The binder covers a mostly helical surface of an ABM domain-containing protein from Bacteroidota, where nonpolar side chains lie among glutamates and lysines.

Target sequence: MFVRIVKMSFHPEKIEAFLFNFNEKKEFIRKSAGCRLLELYRDKTNPSIFFTYSYWDTEQDLENYRNSDLFKGVWAKTKVLFNDKPQAWSLDKLTSLP

Starting binder: QYLTARQWNLLLVLYIMIIDIYEDIAALLKKAGASKELIKYYEDKAERAEKGFEDAVRAFDEQMERLKNQ

Folding the sequences together gives this model.
């Protein structure tokens, strides 16, 4: 299991369209094979910046999701709303304290 | 031809809803074993709506740029 983080930035006037699309699809994304967690964060200082934080069992599970019609549909509607290039990281969890 | 920020947001949300509806219809027809022609009909509608969404985003950007140049 590893962590996937995606940083996104949106035009202020398009944030509500992003949130609508994400909220319509979030439960389907969470139910994707190998997905164990899905969280959405908004930066406290810059309200145009958002992060998704997710757990995936394997890199193949993430790749299968990223090639799915679900992902392609969500991304097609999301990417046109950006005001800056997105960034993404796949991370090994080195430490976890309760 | 000028829309408010609220009207632009509503338009974008409506496009997302329309795209999702056509995609969901196509997916349900596929599960039901419908003909390839009927499935494609709704897939094509979703694709055209997606193009309309992209055009609406572009029109919004163009309006914002035009207002800056006034």
């Amino acid at each position: 299991m590893f962590v996937r983080i995606v940083k996104m930035s949106f035009h202020p006037e398009k944030i509500e369209a992003f949130l609508f699309n994400f909220n319509e699809k979030k439960e389907f994304i969470r139910k994707s094979a190998g997905c164990r967690l899905l969280e959405l964060y908004r930066d406290k200082t810059n309200p145009s910046i958002f992060f998704t934080y997710s757990y995936w069992d394997t890199e193949q599970d993430l790749e299968n999701y990223r090639n799915s019609d679900l992902f392609k549909g969500v991304w097609a509607k999301t990417k046109v709303l950006f005001n800056d290039k997105p960034q993404a990281w796949s991370l090994d969890k080195l430490t976890s304290l309760p | 031809q000028y829309l408010t920020a609220r009207q632009w947001n509503l338009l974008l949300v409506l496009y997302i809803m329309i795209i999702d509806i056509y995609e969901d219809i196509a997916a349900l027809l596929k599960k039901a074993g419908a003909s390839k022609e009927l499935i494609k009909y709704y897939e094509d509608k979703a694709e055209r709506a997606e193009k309309g969404f992209e055009d609406a985003v572009r029109a919004f950007d163009e309006q914002m740029e035009r207002l800056k140049n006034q």

Every structure and outcome here reflects how a prediction model sees the interface, and none comes from an experiment. Each candidate changes the working design, the best binder so far, and is compared with it.

## Candidate 1

Problem: Binder I19, in helix 1, rests against target K77. What does I19V do?

Solution: Predicted binding is essentially unchanged, and I19 stays. Valine still reaches K77, so the extra carbon seems dispensable.

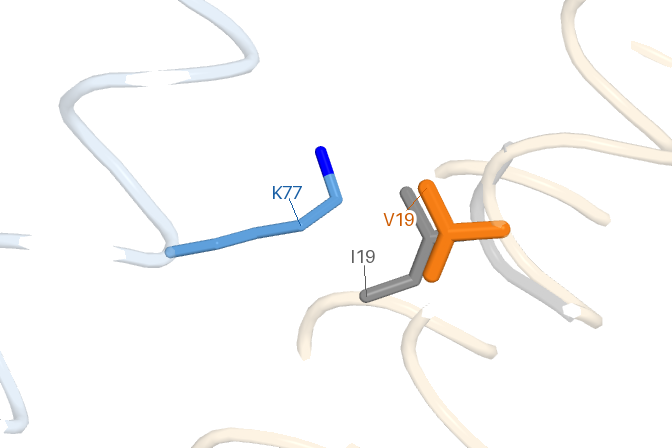
I19V beside target K77, with the old side chain gray, the new one orange and target residues blue. The close-ups each come from a single predicted structure, whose polar contacts are dashed; some don't hold up in repeat predictions, and the text doesn't count them.

## Candidate 2

Problem: In binder helix 1, N9 hydrogen-bonds to target E16 and the A17 backbone, while V13 touches target A17 and F20. How does N9L/V13R fare?

Solution: Predicted affinity falls sharply, and both changes are dropped. No reliable pose emerges. Lost hydrogen bonds or a bulky charge on a nonpolar patch could be responsible.

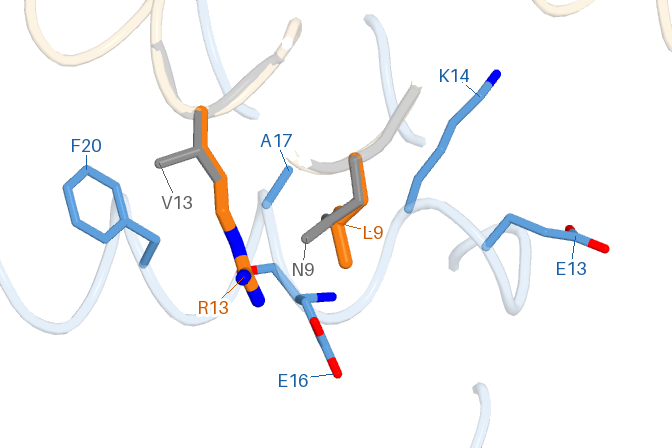
N9L/V13R overlaid on the earlier pose, near target E16, A17 and F20.

## Candidate 3

Problem: Binder I16, in helix 1, nestles among target A17, F20, N21 and K77. What follows from I16S?

Solution: The modelled interface deteriorates severely, so I16 remains. The binder cannot be placed with confidence, probably because small, polar serine leaves this space unfilled.

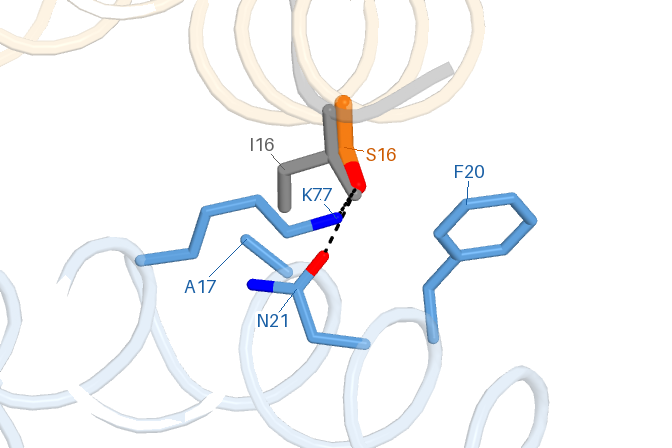
I16S with target A17, F20, N21 and K77.

## Candidate 4

Problem: Binder E50, in helix 2, only grazes target A76. What is the effect of E50F?

Solution: Predicted affinity rises, and F50 joins the working design. The ring lies against target A76 and K77, likely burying more nonpolar surface. Binder F53 also gains target L81, while binder D20 loses its salt bridge to target K25.

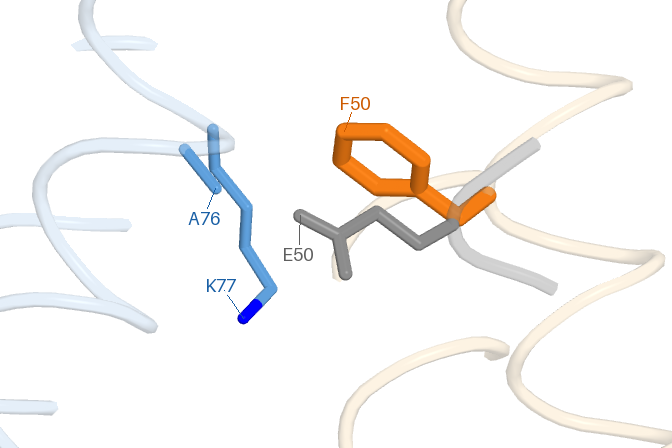
E50F with target A76 and K77.

## Candidate 5

Problem: Binder D20, in helix 1, now pairs with target K77 but sits near the negative E24. How does D20N compare?

Solution: The modelled interface improves, and N20 is kept. It hydrogen-bonds to target N21 and K77 and touches K25, presumably preserving polar contact without repulsion. Binder D24 and K30 gain salt bridges to target K25 and D69, respectively.

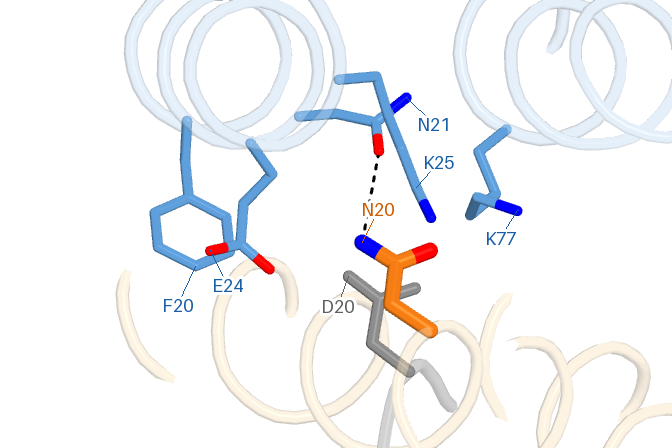
D20N with target N21, E24, K25 and K77.

## Candidate 6

Problem: Binder N20 contacts target N21, K25 and K77. What happens with N20E?

Solution: Predicted binding is greatly reduced, so N20 stays. There is no dependable pose, plausibly because negative charge returns near target E24, now on a longer side chain.

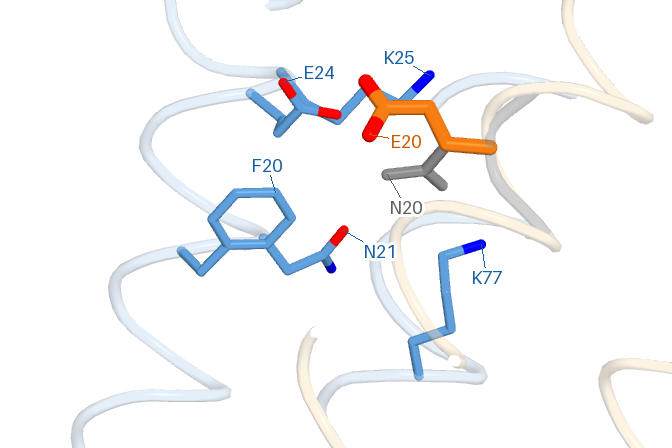
N20E overlaid on the earlier pose, near target N21, E24, K25 and K77.

## Candidate 7

Problem: Binder D61, in helix 2, forms a salt bridge with target K14. What does D61N do?

Solution: The change is predicted to be very harmful and is discarded. The binder's placement becomes uncertain. Since asparagine is similar in size, the missing charge is the likely cause.

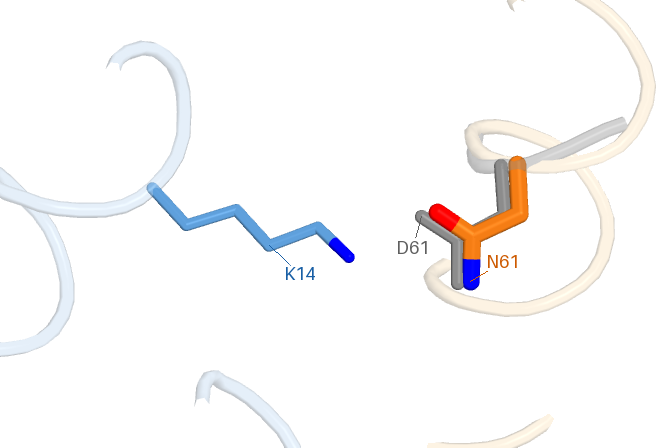
D61N overlaid on the earlier pose, near target K14.

## Candidate 8

Problem: Binder I16 touches target A17, F20, N21 and K77. How does I16A fare?

Solution: Predicted affinity is lower, and I16 is retained. Alanine reaches only target F20, which binder V13 no longer touches. A methyl group appears too small for this site.

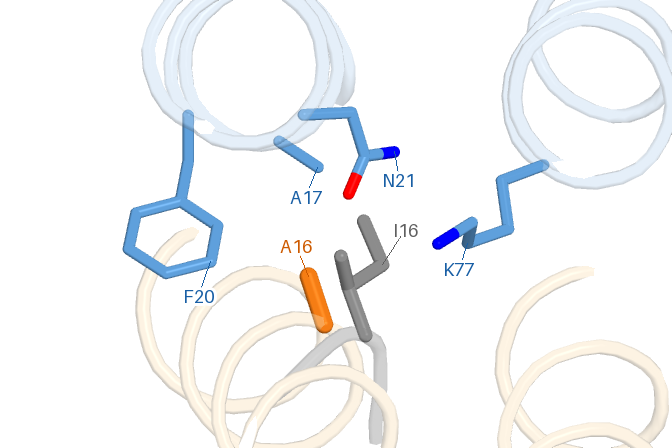
I16A with target A17, F20, N21 and K77.

## Candidate 9

Problem: Binder M17, in helix 1, leans on target F20. What comes of M17W?

Solution: The change is predicted to be harmless, without a clear gain, so M17 stays. Tryptophan meets the same F20, suggesting that its extra bulk adds little.

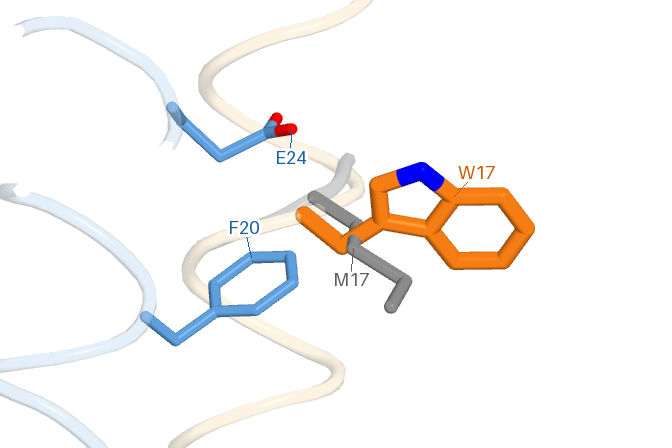
M17W with target F20 and E24.

## Candidate 10

Problem: Binder N9 now only brushes target E13, K14, E16 and A17. What follows from N9D?

Solution: The modelled interface deteriorates markedly, and the change is dropped. The pose shifts, aspartate finds no stable partner, and binder I16 loses target K77. Repulsion from target E13 and E16 is a plausible cause.

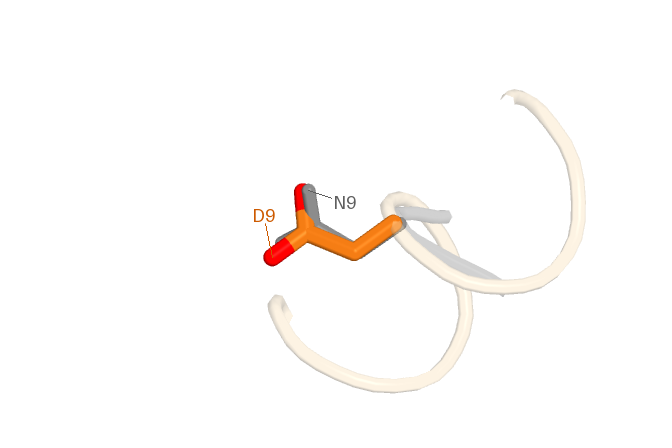
N9D with the old binder overlaid on the new pose and no target residue near enough to draw.

## Candidate 11

Problem: Starting again from binder N9 and its faint contacts, what does N9S do?

Solution: Predicted binding is improved, and S9 is carried forward. It hydrogen-bonds to target E16, while binder V13, F53 and F60 gain target E16, L81 and H11, respectively. A small, neutral hydroxyl seems to fit well, although the salt bridge to target D69 is lost.

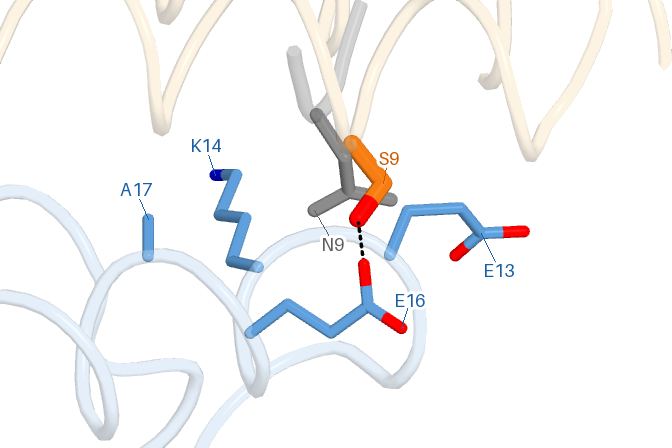
N9S with target E13, K14, E16 and A17.

## Candidate 12

Problem: Binder F53, in helix 2, sits against target K77, V80 and L81. How does F53Y compare?

Solution: Predicted affinity holds about level, and F53 remains. Tyrosine keeps K77 and V80 and hydrogen-bonds to the K77 backbone but loses L81, perhaps an even trade.

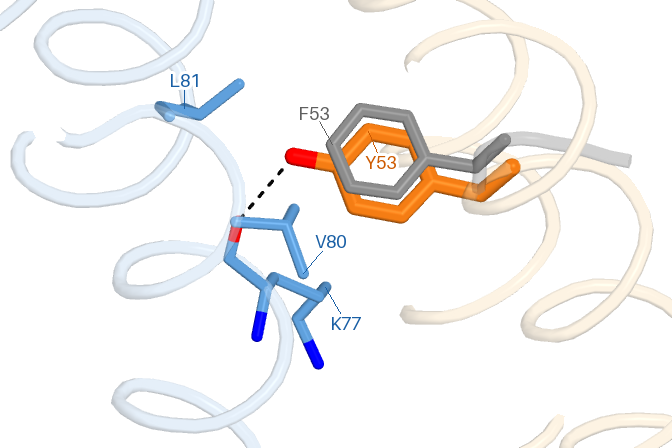
F53Y with target K77, V80 and L81.

## Candidate 13

Problem: Binder A5, in helix 1, touches target E13, and binder F53 touches target K77, V80 and L81. What about A5D/F53Y?

Solution: Predicted binding is about the same, so neither change is kept. Tyrosine behaves as before. Aspartate still touches E13 despite their like charges, a tolerance the contacts do not explain.

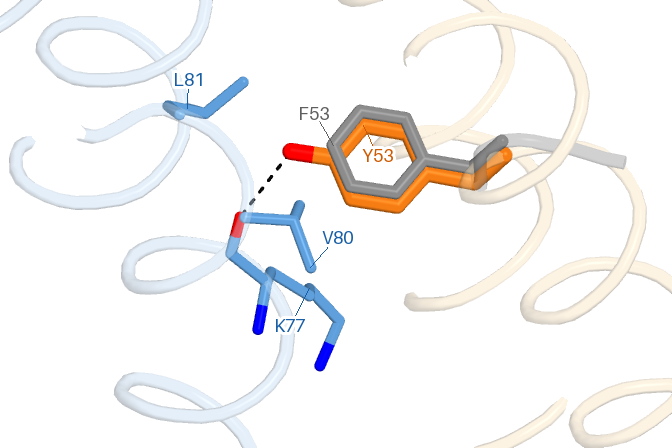
F53Y, one of the two changes, with target K77, V80 and L81.

## Candidate 14

Problem: In binder helix 1, S9 hydrogen-bonds to target E16, and E23 forms a salt bridge with target K77. How does S9F/E23S fare?

Solution: Predicted affinity falls steeply, and the pair is set aside. No trustworthy pose is found. Crowding by the ring, loss of the polar contacts, or both may be to blame.

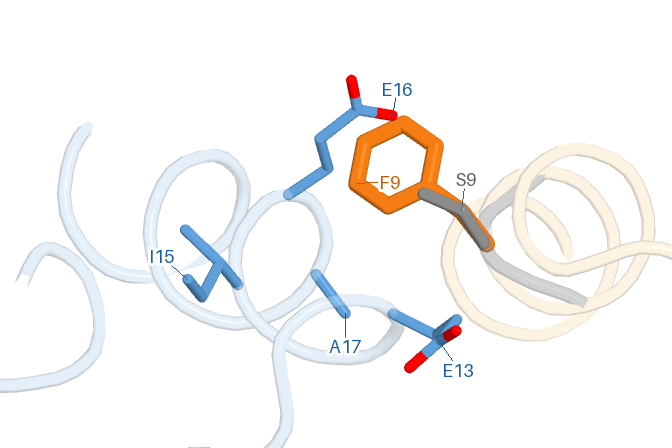
S9F overlaid on the earlier pose, near target E13, I15, E16 and A17.

## Candidate 15

Problem: Binder I16 now touches target A17, F20 and N21, while F60, in binder helix 2, covers target H11, E13 and K14. What does I16V/F60S do?

Solution: The pair is predicted to be helpful and enters the working design. Valine retains target F20 and N21, and serine hydrogen-bonds to target E13. Binder W8 and S9 also gain E13, and binder V57 gains target V80. Smaller side chains may let the helices settle more snugly, but neither change can be credited alone.

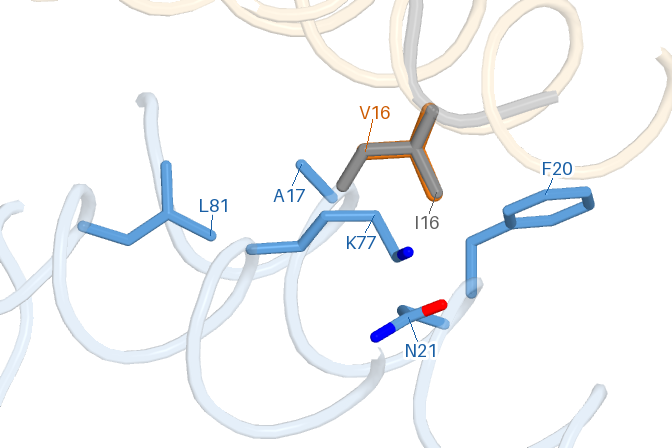
I16V with target A17, F20, N21, K77 and L81.

## Candidate 16

Problem: Binder F53 contacts target K77, V80 and L81, and binder D61 pairs with target K14 near E13. What follows from F53D/D61E?

Solution: Predicted affinity is far lower, and neither change is adopted. The pose is unresolved. Replacing a ring with a charge on a nonpolar patch is a likely cause, though the longer acid at 61 may contribute.

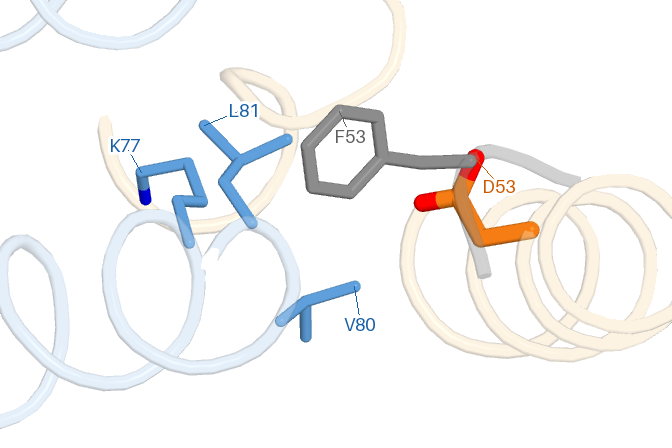
F53D overlaid on the earlier pose, near target K77, V80 and L81.

## Candidate 17

Problem: Binder E54, in helix 2, skims target V80. What is the effect of E54D?

Solution: Predicted binding is practically unchanged, and E54 stays. Aspartate also scarcely reaches V80, suggesting a peripheral position.

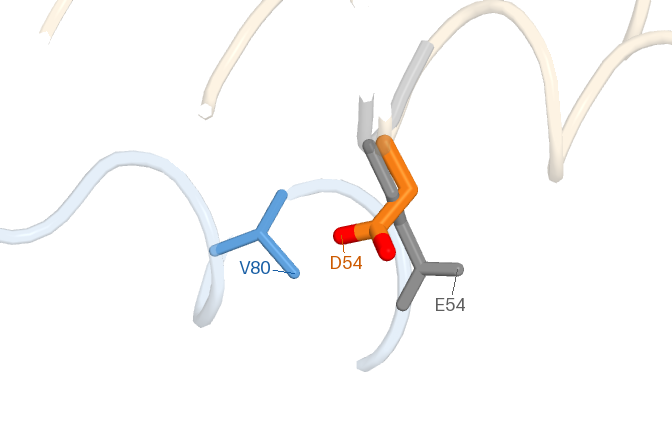
E54D with target V80.

## What the predictions favor

The best design is candidate 15, carrying N9S/I16V/D20N/E50F/F60S, with far higher predicted affinity than the start.

Final binder: QYLTARQWSLLLVLYVMIINIYEDIAALLKKAGASKELIKYYEDKAERAFKGFEDAVRASDEQMERLKNQ

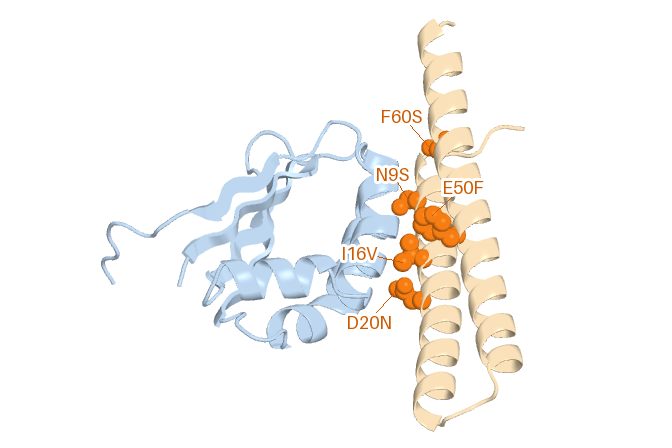
The final complex, with the target pale blue, the binder pale orange and side chains that differ from the start as orange spheres.

The predictions favor a nonpolar center. Binder V13, V16 and M17 gather around target F20, while binder F50 and F53 together cover target A76, K77, V80 and L81. Position 16 suits a branched nonpolar residue: isoleucine, or valine when tried alongside S60. The binder also tolerates tryptophan at 17, valine at 19 and tyrosine at 53.

Around this center, neutral polar residues are favored facing glutamates: binder S9, N20 and S60 hydrogen-bond to target E16, E24 and E13, respectively. Acids suit the lysines, with binder E23, D24 and D61 pairing with target K77, K25 and K14.

The predictions argue against acids at binder positions 9 and 20, alanine or serine at 16, and neutralizing D61. Bulky residues at 9, arginine at 13, serine at 23, aspartate at 53 and glutamate at 61 also warrant caution, though each appears only alongside another change.